Designing a minibinder for a YdhG-like protein

A tyrosine sits in a loop of this target, flanked by a lysine and an arginine, offering a binder an aromatic ring between two positive charges. The target is a YdhG-like domain-containing protein from Geodermatophilaceae, and the starting design is a 78-residue minibinder that meets it with two helices.

Target sequence: MSVVDDYLAGQEEAAHPIVRALDAAIRGVEPGFDVAVKYRMVMYTLDAKWRNWIIAVGTSTRGVQLRFLQGVLLDDPLGVLRAGSSHLMTWDFPFGAEIDPGAVAGYVRDALAKRDFSPKKSP

Starting design: SILKKFEKAVKIYLKDLLDNIRDDFKEIIEEAEEKNDGNIRKILRKMKKVVKENVFIFIIQVKEEAKMLEEEEKEENQ

In silico complex, binder last:
Amino acid sequence: MSVVDDYLAGQEEAAHPIVRALDAAIRGVEPGFDVAVKYRMVMYTLDAKWRNWIIAVGTSTRGVQLRFLQGVLLDDPLGVLRAGSSHLMTWDFPFGAEIDPGAVAGYVRDALAKRDFSPKKSP
Amino acid sequence: SILKKFEKAVKIYLKDLLDNIRDDFKEIIEEAEEKNDGNIRKILRKMKKVVKENVFIFIIQVKEEAKMLEEEEKEENQ
């Protein structure tokens, strides 16, 4: 049983196909992602330190949220990213949404390519 | 009420925050012990960073909850 399976056991059934499709697309781009559940989100990181997450998948009463911690750096060719706190950007998937795995993979590759570009706090 | 819904959500995320900070502190101490690195100032810097990172994510979740509740209230008041 995977981390995603355990996460989904506590989630609305309507979220299951979306979260599974997002997980498949994310891990399809980078099979080396480490996955952890924190703050009721599935977090994807490259260094097994969940605080260094690049991508997070969470659920709400309205659907599923795909979050990019440094989302402002992404090109966002489809115009789907919603601004949030700081540099965070979110792609919302209402329950029942059809997932385009190629589009998701494109955003994931962009996020990986730009993972070291985030500005550091002023010295 | 909207305020009760918000308080309930904040309580959930506050529990997550405290649990995760405790776990992160334990990890910092265990790593220092494995490396025989008893530099207390270094440990405190790591603890401060962990607190900041955890509070950032806590605030993300609380802000998202507040946004959903505000939208729900607008829909009910139309």
């Amino acid at each position: 049983m995977s981390v995603v399976d355990d996460y989904l056991a506590g989630q609305e059934e309507a979220a299951h196909p979306i979260v599974r499709a997002l997980d498949a697309a994310i891990r399809g781009v980078e099979p080396g992602f480490d996955v952890a559940v924190k703050y009721r989100m599935v977090m994807y990181t490259l260094d097994a330190k969940w605080r260094n997450w690049i991508i997070a998948v969470g659920t709400s009463t309205r659907g599923v949220q795909l979050r990019f911690l440094q989302g402002v750096l992404l090109d966002d060719p489809l115009g789907v990213l919603r601004a949030g706190s700081s540099h965070l950007m979110t792609w919302d998937f209402p329950f029942g949404a059809e997932i385009d795995p190629g589009a998701v993979a494109g955003y994931v590759r962009d996020a990986l390519a730009k993972r070291d570009f985030s500005p550091k706090k002023s010295p | 009420s909207i305020l009760k819904k918000f308080e309930k959500a904040v309580k959930i995320y506050l529990k997550d925050l405290l649990d995760n900070i405790r776990d992160d502190f334990k990890e910092i101490i265990e790593e220092a012990e494995e490396k025989n690195d008893g530099n207390i100032r270094k440990i405190l810097r790591k603890m401060k960073k962990v607190v900041k990172e955890n509070v950032f994510i806590f605030i993300i979740q609380v802000k998202e909850e507040a946004k959903m509740l505000e939208e729900e209230e607008k829909e009910e008041n139309q």

Every structure and outcome here is a computed prediction, with no experiment behind it. Each trial mutates the binder, starting from the best design so far, and is compared with that design.

Q: In helix 1, binder Asn20 rests against target Tyr39, the loop tyrosine, and binder Asp24 forms a salt bridge with target Arg51. What does Asn20Val + Asp24Leu do?

A: The variant ranks far lower, and its position on the target becomes uncertain. Trading two polar side chains for hydrocarbons rules out the salt bridge, which may be part of the cost.

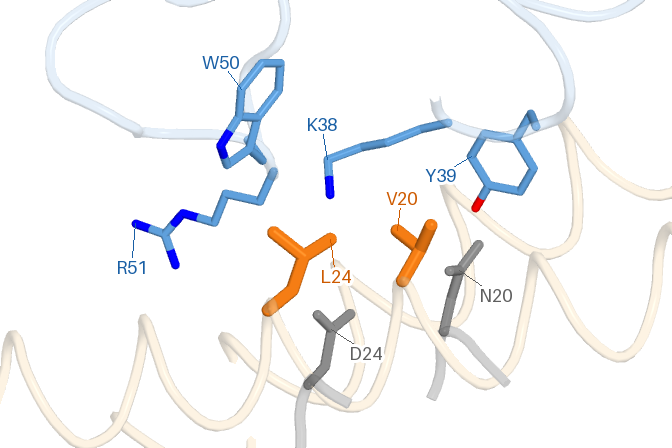
Asn20Val + Asp24Leu, with old side chains in gray, new ones in orange, and target Lys38, Tyr39, Trp50 and Arg51 in blue. Dashes in these pictures mark polar contacts in a single prediction; the text follows the consensus of the predictions, so the two can differ.

Q: Binder Asp16 in helix 1 lies against target Tyr39, while binder Glu71 in helix 2 grazes target Arg62. How does Asp16Asn + Glu71Gln fare?

A: It is predicted to be very harmful, and no reliable binding arrangement emerges. Both mutations keep the shape but remove a negative charge, suggesting that charge matters on this basic surface.

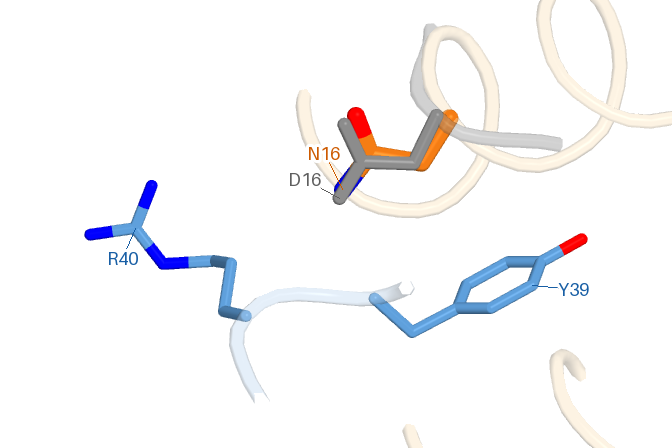
Asp16Asn near target Tyr39 and Arg40, with the variant laid onto the earlier pose.

Q: In helix 2, binder Val50 touches target Arg51, and binder Asn54 and Gln61 hydrogen-bond to target Tyr39, the latter to its backbone. What about Val50Gln + Asn54Ile + Gln61Val?

A: The result is far inferior by the score and cannot be placed with confidence. Losing both hydrogen bonds could contribute, but no single mutation can be blamed.

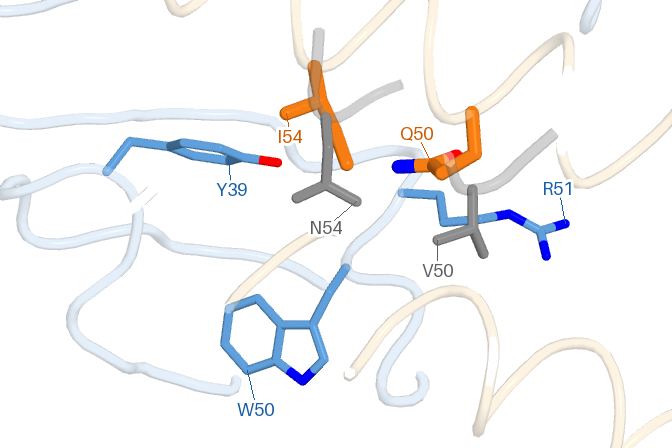
Asn54Ile + Val50Gln beside target Tyr39, Trp50 and Arg51.

Q: Also in helix 2, binder Phe58 brushes target Tyr39, and binder Met68 leans on target Ser60. What follows from Phe58Leu + Met68Gln?

A: The modelled interaction gets much stronger, and both mutations are carried forward. The new residues keep the same partners, so their own contacts do not explain the gain. The binder shifts, bringing its Asp16 against target Lys38 and into a hydrogen bond with the backbone of target Tyr39, while binder Asn54 loses its bond to that tyrosine.

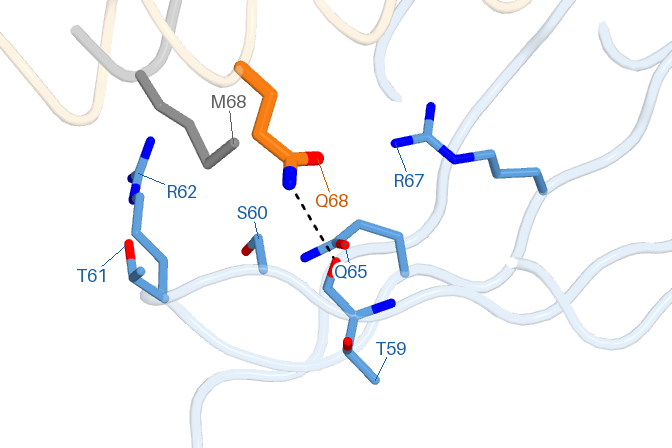
Met68Gln among target Thr59, Ser60, Thr61 and Arg67.

Q: Binder Glu53, Phe56 and Gln68, all in helix 2, meet target Arg51, Pro123 and Ser60 respectively, the first through a salt bridge. How does Glu53Asp + Phe56Ser + Gln68Glu compare?

A: It ranks far lower. In a shifted pose, binder Glu68 bonds to the backbone of target Thr61, but binder Asp53 lacks the salt bridge and helix 1 loses contacts with target Arg40. Those losses probably outweigh the new bond.

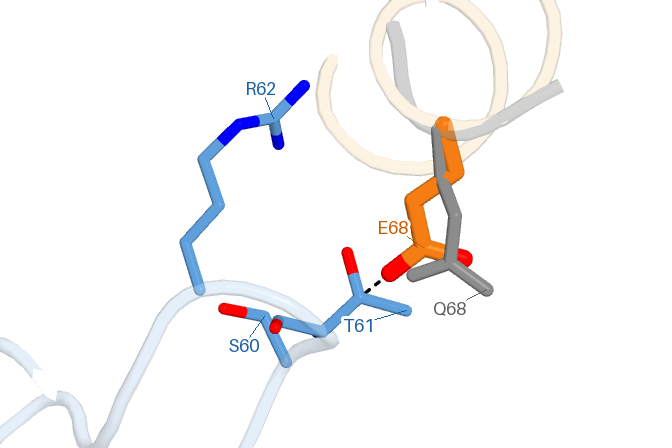
Gln68Glu near target Ser60, Thr61 and Arg62, with the old binder laid onto the new pose.

Q: Midway along helix 2, binder Ile57 nestles among target Tyr39, Arg51, Trp53 and Leu69, and binder Lys63 touches target Ser85. What does Ile57Thr + Lys63Leu bring?

A: It is predicted to weaken binding greatly. Binder Thr57 bonds to the backbone of target Arg51 but no longer reaches target Trp53 or Leu69, and binder Leu63 only skims the serine. A smaller, polar residue likely fills this largely hydrophobic pocket poorly.

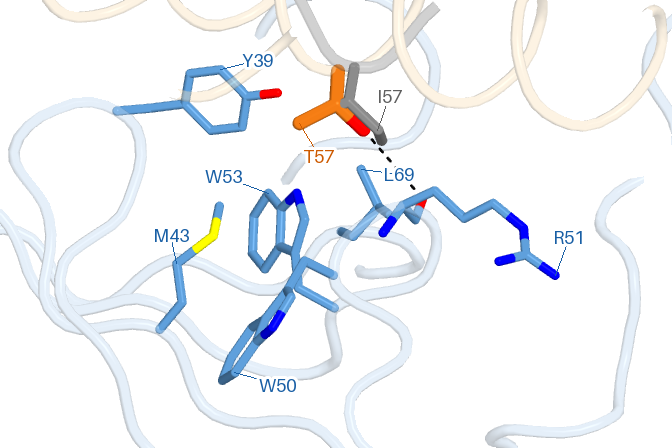
Ile57Thr among target Tyr39, Arg51, Trp53 and Leu69.

Q: Binder Asp16 touches target Lys38 and bonds to the backbone of target Tyr39, while binder Gln68 meets target Ser60. What happens with Asp16Met + Gln68Lys?

A: The design drops far down the ranking, with no dependable pose. Methionine cannot replace aspartate's polar bonding, and the added lysine may be unwelcome near the target's arginines.

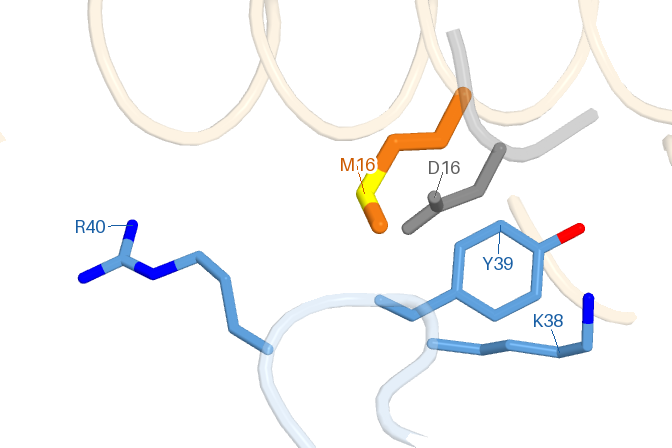
Asp16Met beside target Lys38, Tyr39 and Arg40.

Q: Binder Phe56 touches target Pro123, and binder Glu72, late in helix 2, hydrogen-bonds to target Thr61. What about Phe56Leu + Glu72His?

A: The modelled interaction gets much weaker. The binder moves, its Leu56 settles on target Ser86, and its His72 finds no lasting partner. Losing the threonine bonds may loosen this end of the helix.

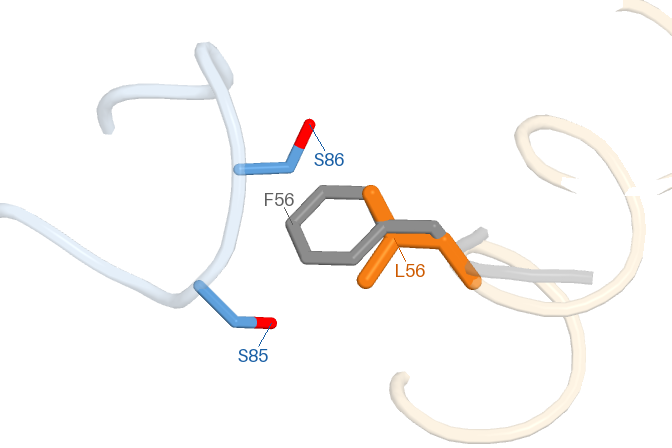
Phe56Leu near target Ser85 and Ser86, with the old binder laid onto the new pose.

Q: Binder Asn20 now hydrogen-bonds to target Lys38 and Tyr39, and binder Val50 rests on target Arg51. How does Asn20Glu + Val50Ala do?

A: It is far inferior by the score. Binder Glu20 trades those hydrogen bonds for a salt bridge to target Lys38, and binder Ala50 hardly reaches the arginine. An extra charge pair is apparently not enough in itself.

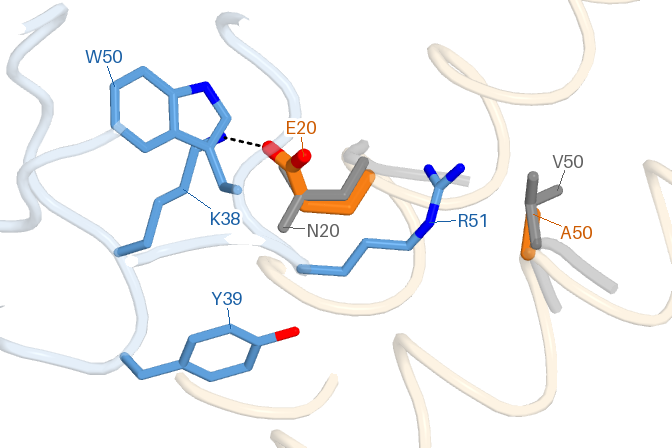
Asn20Glu + Val50Ala beside target Lys38, Tyr39, Trp50 and Arg51.

Q: Binder Val50 contacts target Arg51, and binder Gln61 lies against target Tyr39 and Met41. What does Val50Ala + Gln61Ala do?

A: The pair is predicted to be helpful and is kept. Binder Ala61 retains only the tyrosine contact and Ala50 just grazes the arginine, so the contacts offer no clear explanation. Alanine favors helices, which might steady helix 2. Since Val50Ala is tolerated here, Asn20Glu looks the likelier cause of the previous loss.

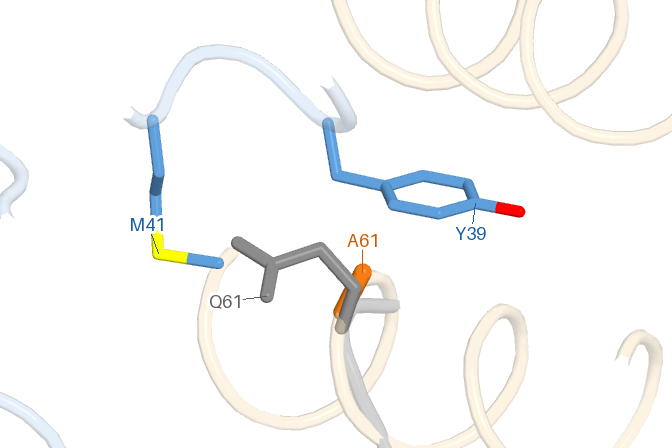
Gln61Ala next to target Tyr39 and Met41.

Q: Binder Leu58 brushes target Tyr39, binder Lys67 skims target Gly84 and Ser85, and binder Glu71 forms a salt bridge with target Arg62. What comes of Leu58Ile + Lys67Glu + Glu71Arg?

A: This combination ranks far lower. Binder Ile58 sits more firmly on the tyrosine, but binder Arg71 puts a positive charge beside target Arg62, and binder Glu64 loses its bonds to target Ser85. Repulsion is a plausible contributor.

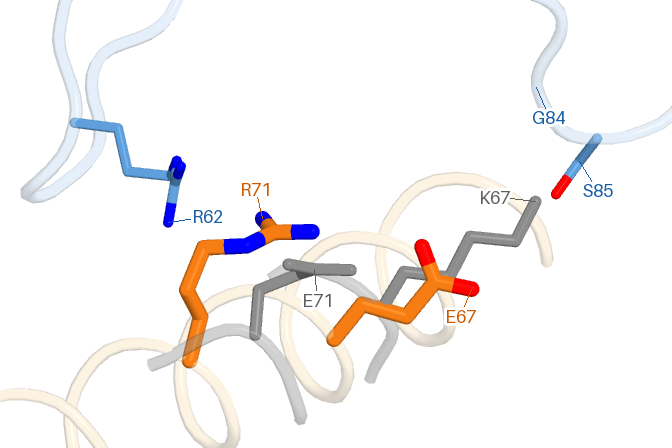
Glu71Arg + Lys67Glu near target Arg62, Gly84 and Ser85.

Q: Binder Tyr13 in helix 1 lies against target Tyr39 and Arg40, binder Leu58 grazes target Tyr39, and binder Glu75, near the end of helix 2, pairs with target Arg62. How does Tyr13Phe + Leu58Phe + Glu75Asp fare?

A: It is superior by the score and becomes the best design so far. Binder Phe13 keeps both partners, Asp75 keeps the salt bridge, and the restored Phe58 presses on target Tyr39. Closer aromatic packing may help, though the three mutations cannot be separated.

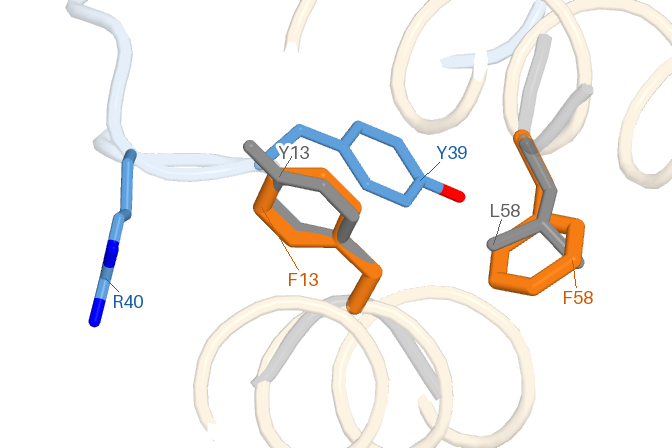
Tyr13Phe + Leu58Phe around target Tyr39 and Arg40.

Q: Binder Asn20 bonds to target Lys38 and touches target Trp50, while binder Asn54 rests on target Arg51. What about Asn20Gln + Asn54Glu?

A: The modelled interaction gets weaker. Binder Glu54 gains a salt bridge to the arginine, but binder Gln20 loses the lysine. The shorter amide may suit that spot better.

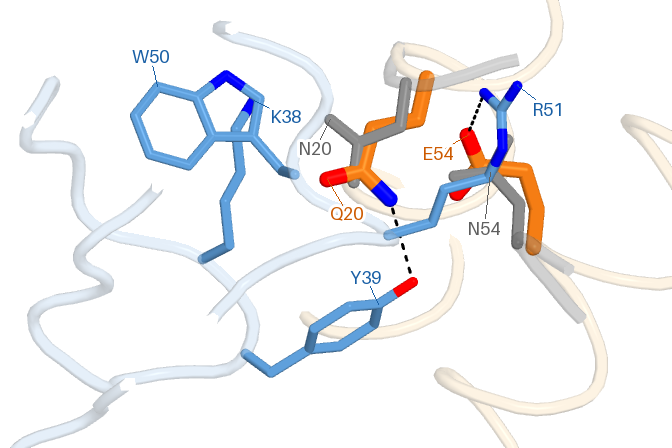
Asn20Gln + Asn54Glu beside target Lys38, Tyr39, Trp50 and Arg51.

Q: Binder Phe13 touches target Tyr39 and Arg40, and binder Glu64 pairs with target Arg67 and hydrogen-bonds to target Ser85. What does Phe13Ile + Glu64Val do?

A: It is predicted to be harmless, ranking about the same, and is not kept. Binder Ile13 holds the same partners, and Val64 leans on target Arg67. New contacts elsewhere, including binder Ile57 with target Leu69, may offset the lost polar bonds.

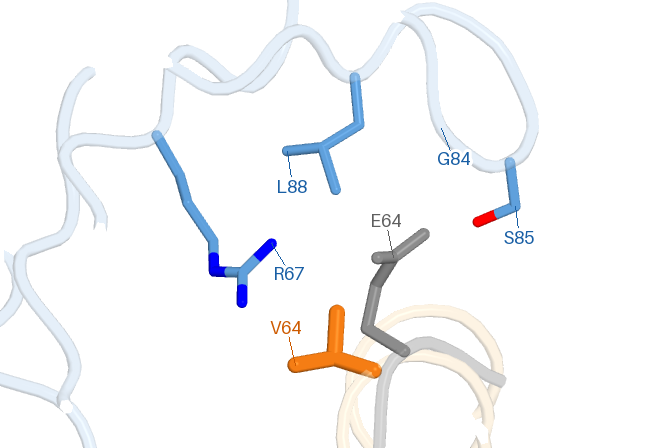
Glu64Val among target Arg67, Gly84, Ser85 and Leu88.

Q: Binder Asp16 bonds to the backbone of target Tyr39, a residue that binder Phe58 also touches. How does Asp16Thr + Phe58Tyr compare?

A: Predicted binding weakens sharply. Both new residues still touch the target tyrosine, but the backbone bond is gone. This fits the earlier losses on replacing binder Asp16, although each involves a second mutation.

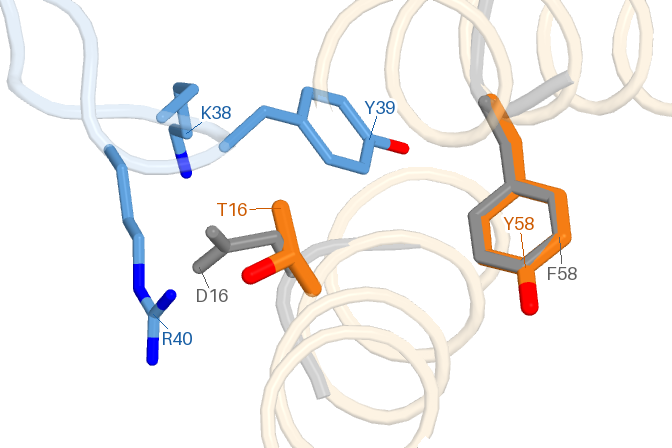
Asp16Thr + Phe58Tyr near target Lys38, Tyr39 and Arg40.

Q: In helix 1, binder Phe13 rests on target Tyr39, binder Leu17 just reaches it, and binder Asp24 pairs with target Arg51. What follows from Phe13Tyr + Leu17Phe + Asp24His?

A: The variant ranks much lower. Binder Phe17 meets target Tyr39, and binder His24 swaps the salt bridge for backbone bonds to target Trp50 and Arg51. The pose shifts, perhaps because the added bulk displaces helix 1.

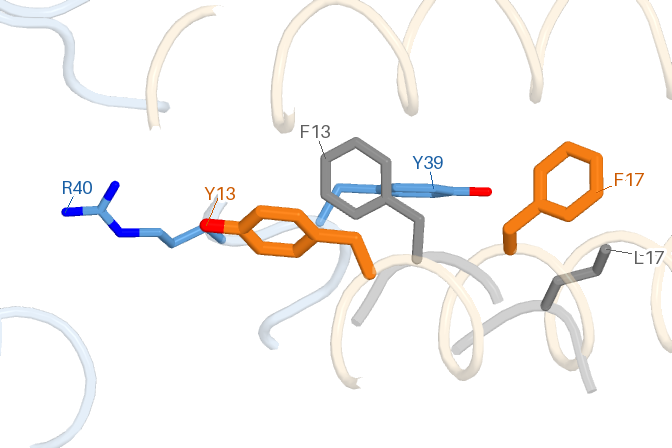
Phe13Tyr + Leu17Phe beside target Tyr39 and Arg40.

Q: Binder Asn20 bonds to target Lys38, and binder Ile60 in helix 2 lies on target Ser85 and Ser86. What happens with Asn20Met + Ile60Tyr?

A: The result is inferior by the score. Binder Tyr60 bonds to target Arg67, and binder Met20 touches target Lys38, Tyr39 and Trp50. However, hydrogen bonds to the lysine and the backbone of target Ser85 disappear, which may cost more than the larger residues add.

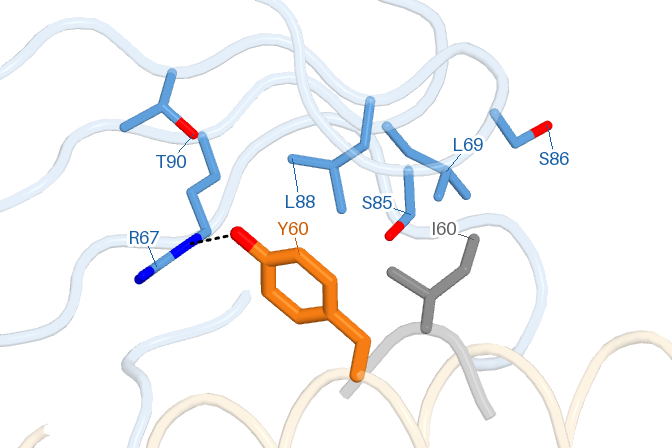
Ile60Tyr among target Arg67, Ser85, Ser86 and Leu88.

Q: Binder Glu53 and Asp75 form salt bridges with target Arg51 and Arg62 respectively. What does Glu53Phe + Asp75Glu bring?

A: It is predicted to be harmful. Binder Glu75 preserves its bridge, while Phe53 can only lie against its arginine, so the lost charge pair is the likelier cause.

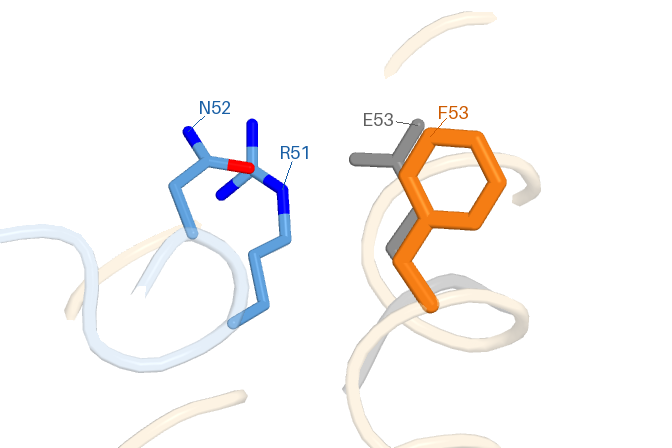
Glu53Phe next to target Arg51 and Asn52.

Q: Binder Ala61 touches target Tyr39, and binder Gln68 now bonds to target Arg67 and the backbone of target Thr59. How does Ala61Met + Gln68Met fare?

A: The ranking is essentially unchanged, and neither mutation is kept. Binder Met61 adds a contact with target Met41, while binder Met68 stays on target Ser60 without the hydrogen bonds. The two effects may cancel, or both may be small.

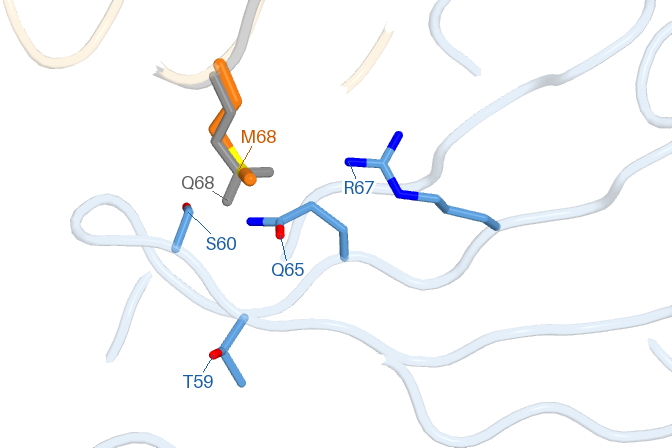
Gln68Met among target Thr59, Ser60, Gln65 and Arg67.

The best design overall comes from the Tyr13Phe + Leu58Phe + Glu75Asp trial. It ranks far higher than the start, has a confidently predicted interface, and differs from the start by Tyr13Phe + Val50Ala + Gln61Ala + Met68Gln + Glu75Asp.

Final design: SILKKFEKAVKIFLKDLLDNIRDDFKEIIEEAEEKNDGNIRKILRKMKKAVKENVFIFIIAVKEEAKQLEEEEKDENQ

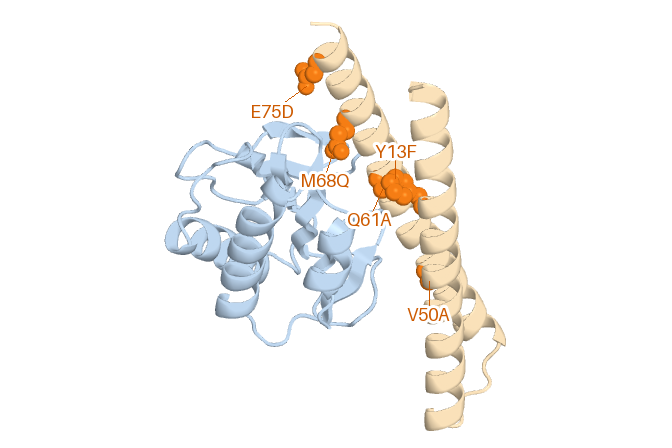
The final complex, with the target in pale blue, the binder in pale orange and side chains that differ from the start as orange spheres.

The predictions favor a binder that surrounds target Tyr39 with nonpolar side chains, here binder Phe13, Ile57, Phe58 and Ala61, with Ile57 also reaching target Trp53. Beside that cluster they favor short polar residues: binder Asp16 for the backbone of target Tyr39, and binder Asn20 for target Lys38. Farther out, they favor acids facing arginines, with binder Asp24 and Glu53 at target Arg51 and binder Glu71 and Asp75 at target Arg62, while binder Glu72 bonds to target Thr61. Binder positions 13, 61, 64 and 68 appear more forgiving.

Because the mutations always come in groups, these preferences are inferences. They argue against replacing binder Asp16 or Asn20, making binder position 57 small and polar, or removing or reversing the charges that face target Arg51 and Arg62. A new salt bridge or a bulkier side chain tends to rank lower when it comes at the expense of these existing contacts.